# Mutating a nanobody against a bacterial DUF7508 domain

The target was a bacterial protein containing DUF7508, a domain of unknown function, and the sequence used may represent just one domain. The binding site centered on a helix near its N-terminus, together with neighboring loops, a strand and part of a second helix.

Target sequence: MALDQTWEFTALMVASAPGEPGVYALWEKGDLIYYGAALGGTMTIRSRLGDHFSGRDGACTVRATHYSWELSLDPKAREAALLDEYRAAHHRLPRCNAKAA

Starting nanobody sequence: QVQLVESGGGLVQPGGSLRLSCVDSRSISDVLVGNWYRQAPGKERELVAALLLDGTAPYADSVKGRFTISRDNAKNTVYLQMRDLKPEDTAVYYCNLVREEDWPDSPWGQGTQVTVSS

This is the structural model for those sequences.
């Protein structure tokens, strides 16, 4: 799956994410901690990852060490599917989705 | 409008080599990250290599050890050297150069086709 390819979560590597709509995952040393979506327009995978990296979306996701992404024309539906799959497997939300809510 | 031009693609046999070039009309000395993406038919665009301002160059797992990204600031060019090419590498390859002044946007080129045919 596209989300299996991970990249280091650093200021410069965030620039390697696409300026396109889609979904992304944040990882803390192999643990998935957050799923997010970039809905289009000025909201791209790159801009959303930049927001997380700079701390604009809170302290939980700043701890991420890696990110991954998947382009999507329907990011909201894809994000919901990823969260549902995670909840079915783990009986909870990823820890930073629970705190962001 | 800024234009990037990718070149160097073509038809090659498995095991072959190609070097792709990404030429920019602007100086590339201030590029934060130079990216090479690829998109195979029916698949999503994926990042294959990045060249960071600090000189490090992460690669996708699928190309690690076979592809090398580099730059020549005097020629305003970023390169992707591809060795030991496989049919799975068949795709249109796109360059994307990210500058702080363009953030979070950055221009795309039209791409260059690489076809690895057995």

Residues are numbered sequentially along each chain, not by an antibody scheme. All structures and outcomes here came from computation rather than experiment.

In the starting model, the nanobody's CDR1 and CDR2 loops lay against the target helix running from Ala11 to Ser16, and CDR3 reached across to target Arg46. Framework residues met target Trp7, Trp69 and Leu71. Each candidate was made by mutating the running best, initially the starting nanobody, and was compared with it.

## The CDR loops along the target helix

L53K+W103D+P104G was strongly disfavored by the calculation. Leu53 had rested on target Leu12, Trp103 had covered target Val14, Ala15 and Arg46, and Pro104 had hydrogen-bonded to that arginine through its backbone. The candidate had no reliable pose. Replacing two hydrophobic side chains with charged ones and loosening the loop with glycine could each have contributed.

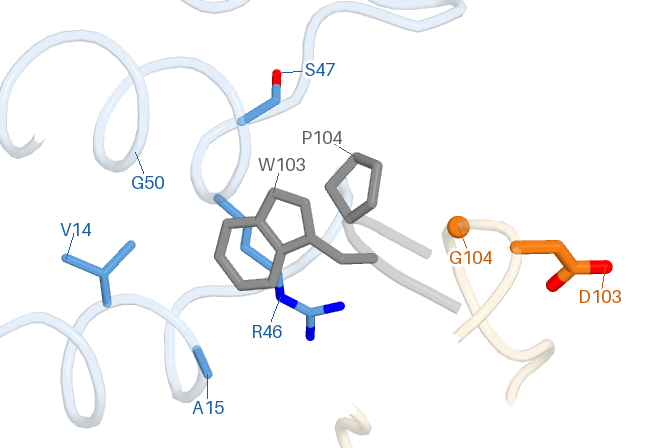
W103D and P104G are overlaid on the earlier pose near target Val14, Ala15 and Arg46, with old side chains gray, new ones orange and target residues blue. Only one of the repeated predictions is pictured each time, with dashes for its possible hydrogen bonds; some don't hold up in repeat predictions, and the text doesn't count them.

L53F alone was computed to be highly unfavorable. Phenylalanine kept the hydrophobic character of the leucine that had touched target Leu12, yet the complex could no longer be modelled with confidence. Hydrophobicity was evidently not enough, and side-chain shape may have mattered.

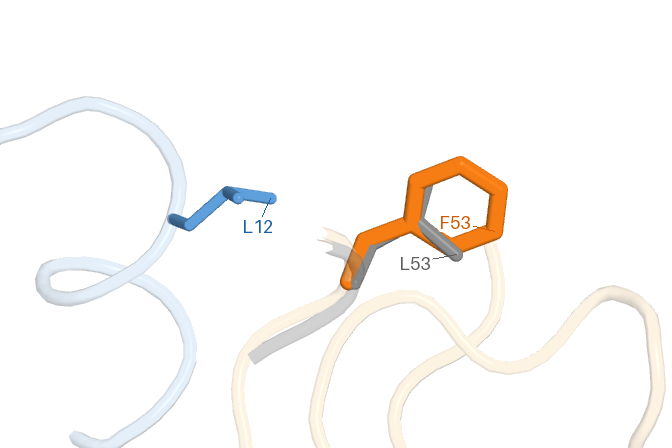
L53F is overlaid on the earlier pose beside target Leu12.

The calculation weighed heavily against Y59P. Tyr59 had only grazed target Trp7, so that contact hardly explained why the pose became uncertain. Proline lacks a backbone NH and restricts the chain's angles, and it may have distorted the strand leaving CDR2.

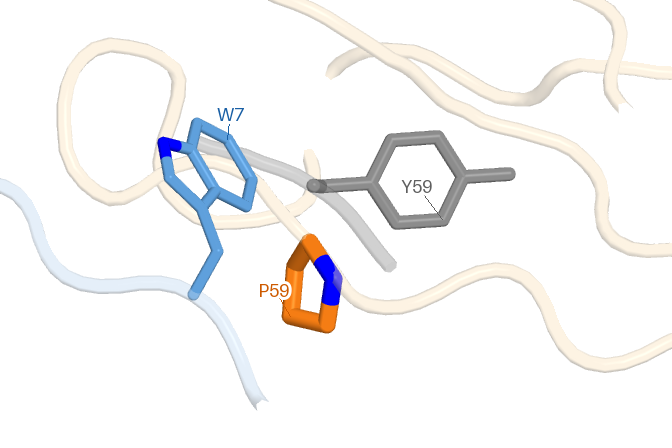
Y59P is overlaid on the earlier pose near target Trp7.

L52Y+P58E+W103D also proved strongly unfavorable in the calculation, with no dependable placement. Leu52 had lain against target Leu12 and Met13, Pro58 against Met13, and Trp103 over the end of the helix. A bulky ring and two carboxylates probably suited this largely nonpolar surface poorly, though their effects could not be separated.

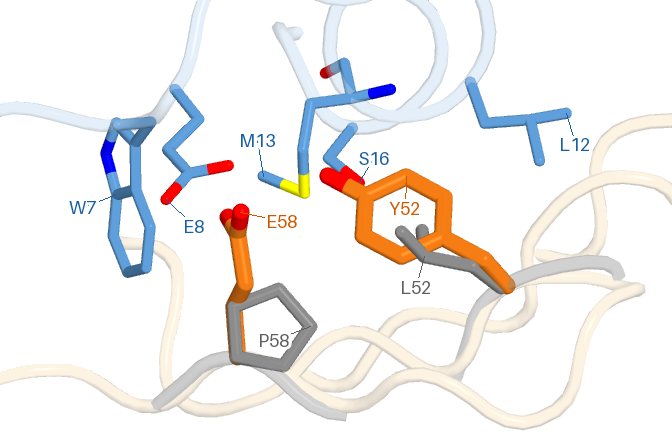
L52Y and P58E are overlaid on the earlier pose near target Trp7, Leu12 and Met13.

V33M+A50M+N96W was markedly disfavored, and its pose was unreliable. Val33 had fitted against target Leu12 and Ala15, Ala50 had just reached target Met13 and Ser16, and Asn96 had hydrogen-bonded to target Arg46. All three side chains grew, which suggested crowding.

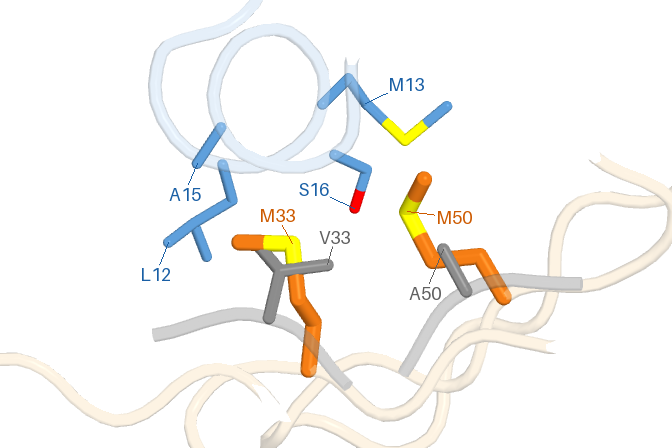
V33M and A50M are shown with target Leu12, Met13, Ala15 and Ser16.

For D54Y+V98M+S106D, the computed outcome was very unfavorable. Asp54 had sat at the edge of target Leu12, Val98 against target Ala15, and Ser106 within hydrogen-bonding reach of target Arg46. An aspartate could in principle pair with that arginine, but no trustworthy pose emerged to show it.

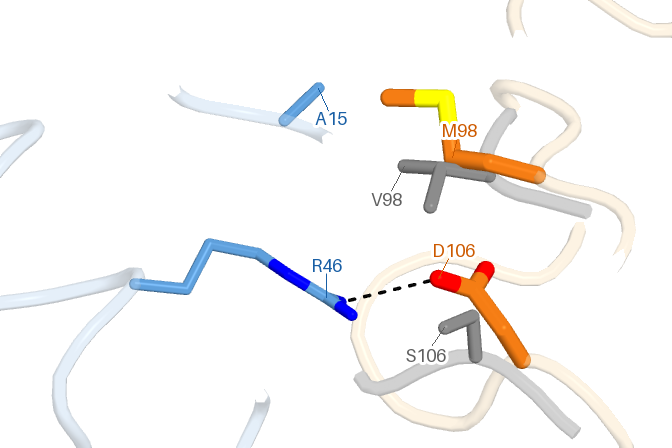
V98M and S106D are shown with target Ala15 and Arg46.

A50Y was strongly disfavored and likewise gave no convincing complex. The alanine's light contact with target Met13 and Ser16 might have looked like a gap to fill. Together with the earlier methionine, this result suggested that there was little room for a large side chain.

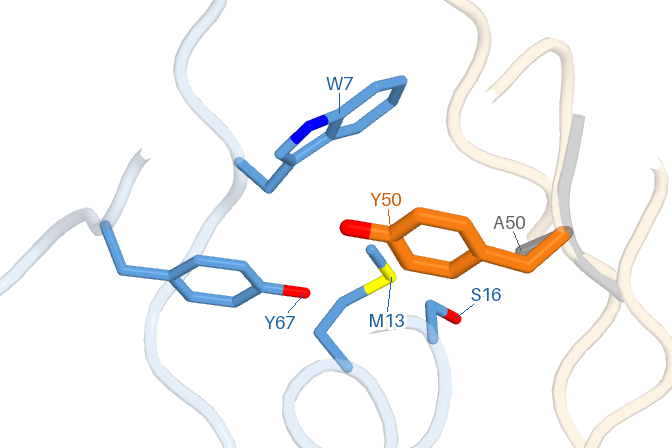
A50Y is overlaid on the earlier pose among target Trp7, Met13, Ser16 and Tyr67.

## The CDR2 flank and its neighbors

A57T was strongly favored by the calculation and became the running best. Neither alanine nor threonine made a steady contact with the target, so direct contacts did not explain the gain. Threonine is β-branched and suits extended backbones, and it may have steadied this part of CDR2. In the new model, neighboring Pro58 touched target Trp7 as well as Met13, and Asp54 lay more closely against target Leu12.

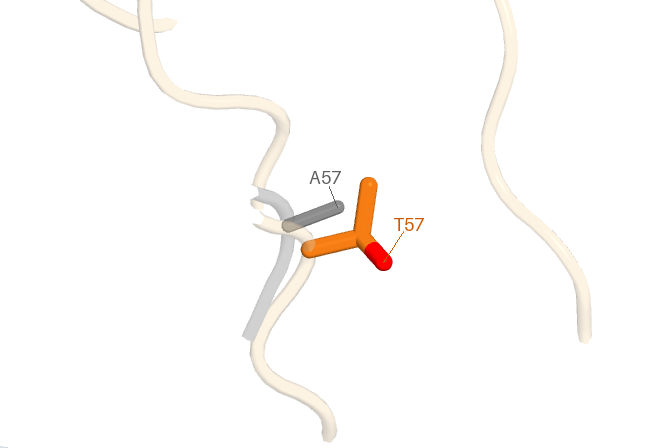
A57T is shown with no target residue close enough to be drawn.

P58K+V98I+W103Y, made on the Thr57 design, was computed to be unfavorable. Lys58 kept the contact with target Met13 and formed a salt bridge to target Glu8, but gave up Trp7. Ile98 met target Arg46 instead of Ala15, while Tyr103 traded packing on both for a backbone hydrogen bond to Arg46. Nanobody Asp105 gained a salt bridge to that arginine, but Asn35 lost its hydrogen bond to target Ser16. The new charge pairs apparently did not repay the losses.

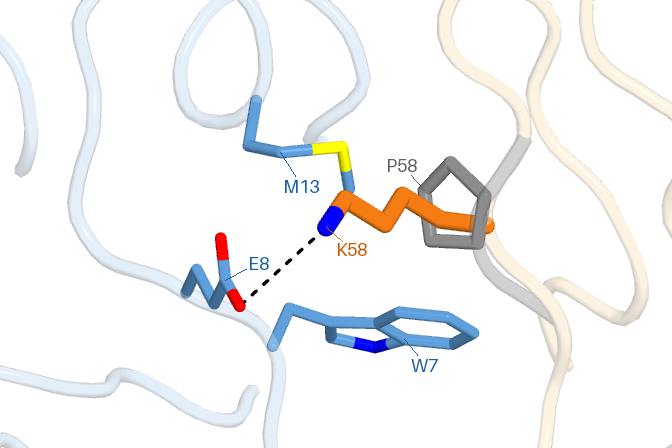
P58K is shown with target Trp7, Glu8 and Met13.

The calculation strongly disfavored D54L+P58G+V98P, which left the pose undetermined. The original residues had touched target Leu12, the Trp7 and Met13 pair, and Ala15, respectively. Removing one proline and introducing another may have disturbed the backbone as well as this packing.

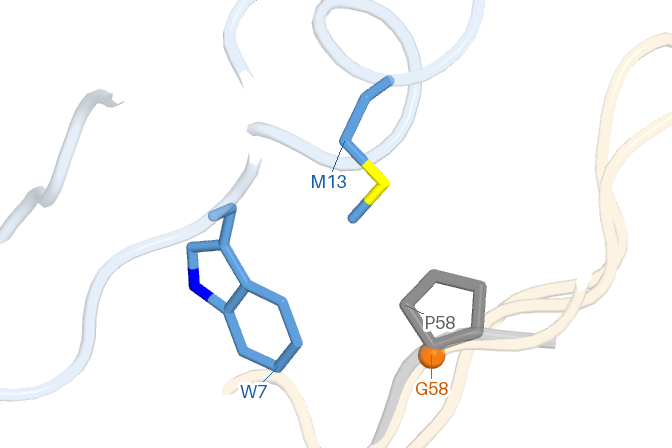
P58G is overlaid on the earlier pose beside target Trp7 and Met13.

## CDR3 and the surface around target Arg46

W103Y+P104D+D105Y was computed to be favorable and joined A57T in the running best. Here Tyr103 preserved the tryptophan's packing on target Ala15 and Arg46, and its backbone hydrogen-bonded to Arg46, as that of Pro104 had done before. Neither Asp104 nor Tyr105 held a steady contact. The loop may have settled into a better fit, but the credit belonged to the combination, since W103Y had also appeared in a disfavored candidate.

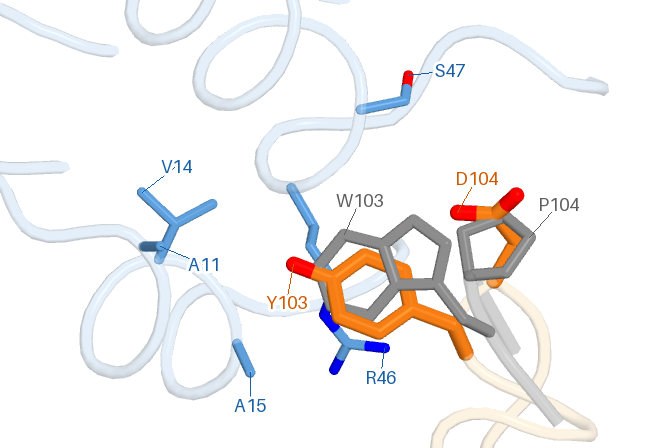
W103Y and P104D are shown with target Val14, Ala15, Arg46 and Ser47.

L32D+Y59S+Y103I was heavily disfavored. Asp32 abandoned the leucine's contact with target Leu12, while Ser59, like the tyrosine, only brushed target Trp7. Ile103 retained the backbone hydrogen bond to target Arg46 but lost the ring's packing, and Val98 came away from target Ala15. The loss of nonpolar contact was the likely cost.

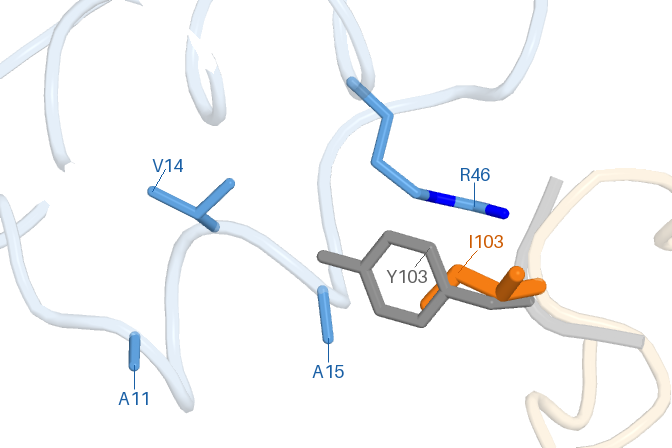
Y103I is shown with target Ala11, Val14, Ala15 and Arg46.

S106W was computed to be about neutral and was not carried forward. The serine had by then been only marginally in touch with target Arg46, whereas tryptophan lay against target Gly19 and Glu20. Covering this polar loop seemed to be tolerated without adding anything.

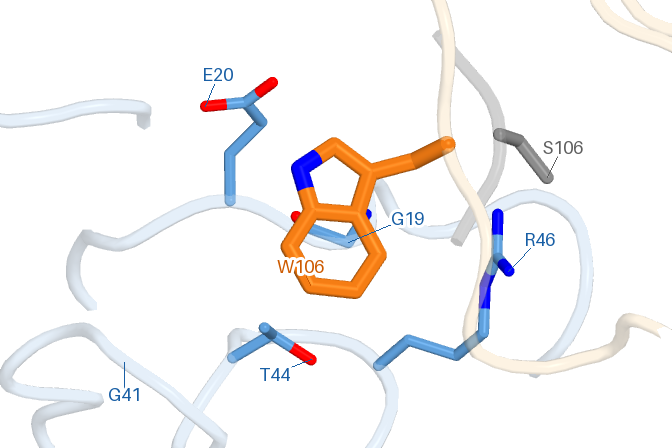
S106W is shown with target Gly19, Glu20, Thr44 and Arg46.

D54Y+D104Q+S106Y came out as highly unfavorable, without a credible pose. Of the replaced residues, only Asp54 had made a substantial contact, with target Leu12. Position 106 had just accommodated a large ring, and every replacement of Asp54 so far had accompanied an uncertain pose. Suspicion therefore fell on D54Y, although it was never tested alone.

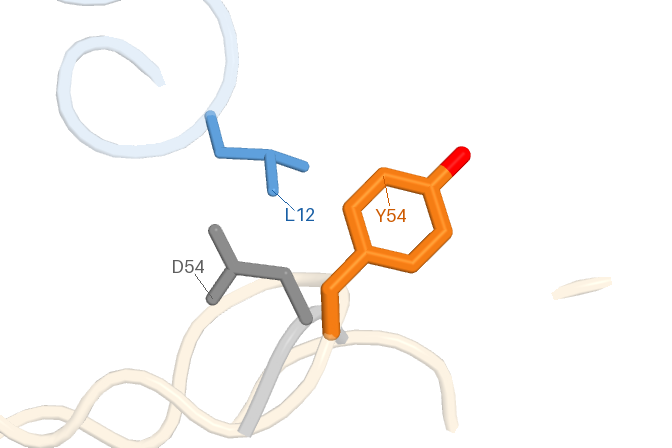
D54Y is overlaid on the earlier pose beside target Leu12.

## Packing around target Leu12, Met13 and Ala15

The calculation strongly disfavored L32Y+L53F+N96Q. Tyr32 extended the leucine's contact with target Leu12 to Ala15, and Gln96 turned a marginal approach to target Arg46 into a hydrogen bond. Phe53 only skimmed target Leu12, as Leu53 did in the running best. Against these apparent gains, Val98 lost target Ala15, and the candidate carried a mutation already disfavored on its own.

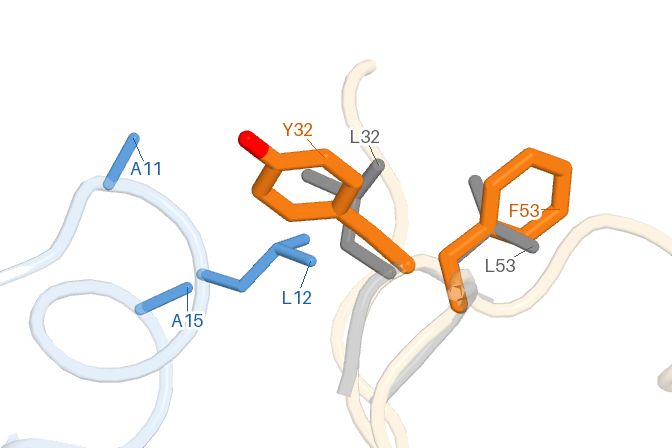
L32Y and L53F are shown with target Ala11, Leu12 and Ala15.

V98M alone was computed to be unfavorable. Valine had sat against target Ala15, whereas the longer methionine lay against Arg46 instead, as isoleucine had. The compact valine appeared to be the better match for the alanine's small methyl group.

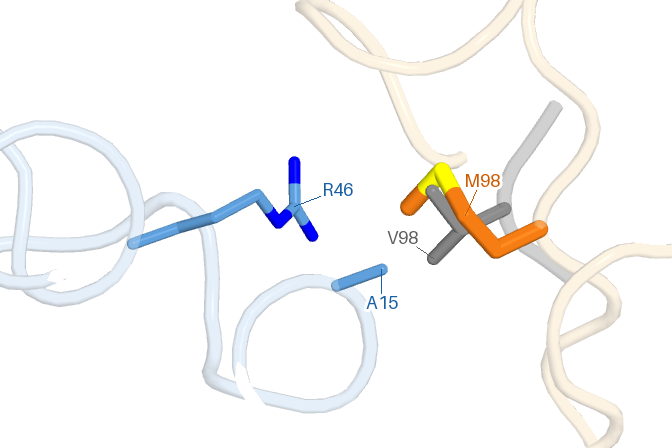
V98M is shown with target Ala15 and Arg46.

L52V+Y59W+Y103R was disfavored. The shorter Val52 still reached target Leu12 but no longer Met13, and Trp59 remained as peripheral as the tyrosine. Arg103 lost the tyrosine's packing and backbone hydrogen bond, making only faint contact with target Arg46, whose positive charge may have repelled it. A hydrogen bond gained from Asn35 to the backbone of target Ala15 did not rescue the candidate.

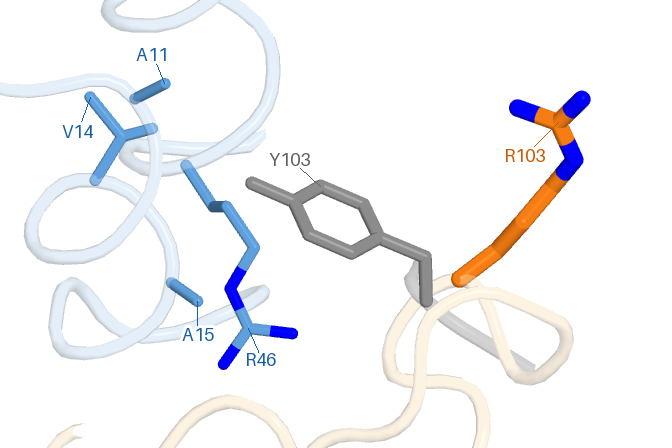
Y103R is shown with target Ala11, Val14, Ala15 and Arg46.

V33L was computed to be very unfavorable, despite adding just one carbon. Valine had touched both target Leu12 and Ala15, but leucine kept only Ala15, and Val98 lost its own contact with that alanine. Although framework Leu47 gained contact with target Trp69, the larger side chain probably upset a close fit against the helix.

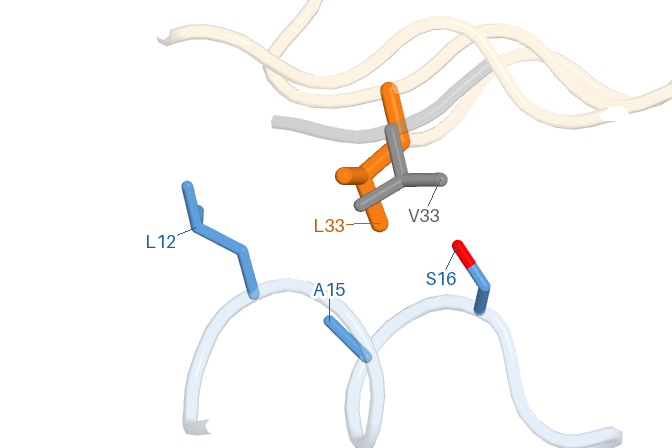
V33L is shown with target Leu12, Ala15 and Ser16.

L32N+D54S+P58S was strongly disfavored by the calculation. Asn32 kept only a trace of the contact with target Leu12, Ser54 lost it, and Ser58 retained target Met13 but not Trp7. New contacts from Leu47 to target Ser16 and from Ala50 to target Met13 did not compensate. These small polar side chains presumably left the hydrophobic patch poorly covered.

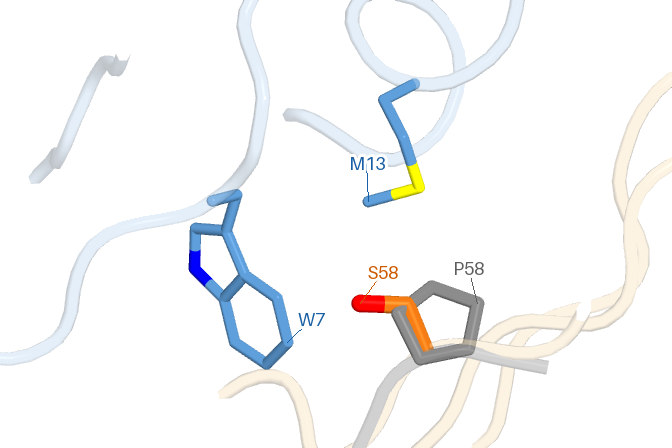
P58S is shown with target Trp7 and Met13.

## What the target wants from a binder

The best design overall carried A57T+W103Y+P104D+D105Y. It was strongly favored over the starting nanobody, and its interface was predicted with confidence.

Final nanobody sequence: QVQLVESGGGLVQPGGSLRLSCVDSRSISDVLVGNWYRQAPGKERELVAALLLDGTTPYADSVKGRFTISRDNAKNTVYLQMRDLKPEDTAVYYCNLVREEDYDYSPWGQGTQVTVSS

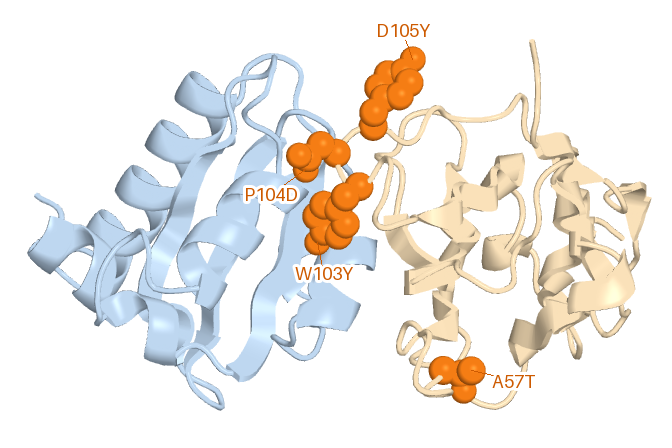
The final complex is shown with the target in pale blue, the nanobody in pale orange and side chains that differ from the start as orange spheres.

The predictions favored closely fitted, mostly nonpolar packing along the target helix. Nanobody Leu32, Val33 and Leu52 covered target Leu12, with Asp54 alongside, while Leu52 and Pro58 met target Met13, and Pro58 also touched Trp7. Target Ala15 was best served by compact valines at positions 33 and 98. An aromatic ring at position 103 spanned target Ala15 and Arg46, with the backbone supplying a hydrogen bond. Threonine was preferred to alanine at position 57, despite making no steady contact.

Other contacts were present but never tested by mutation. Nanobody Asn35 and Tyr37 hydrogen-bonded to target Ser16, Trp108 to target Glu20, and the backbone of Asp61 to target Gln5, while Leu47 and Ala60 lay against target Trp7. Nanobody Glu44 remained close to the like-charged target Glu70.

The predictions argued against larger side chains at positions 33, 50 and 98, phenylalanine at 53 and proline at 59. With less certainty, because the mutations came in groups, they also disfavored polar replacements at 32 and 58, changes to Asp54, and charged or aliphatic residues at 103. Above all, they favored preserving the fit around target Leu12, Met13 and Ala15 over adding salt bridges or peripheral contacts at its expense.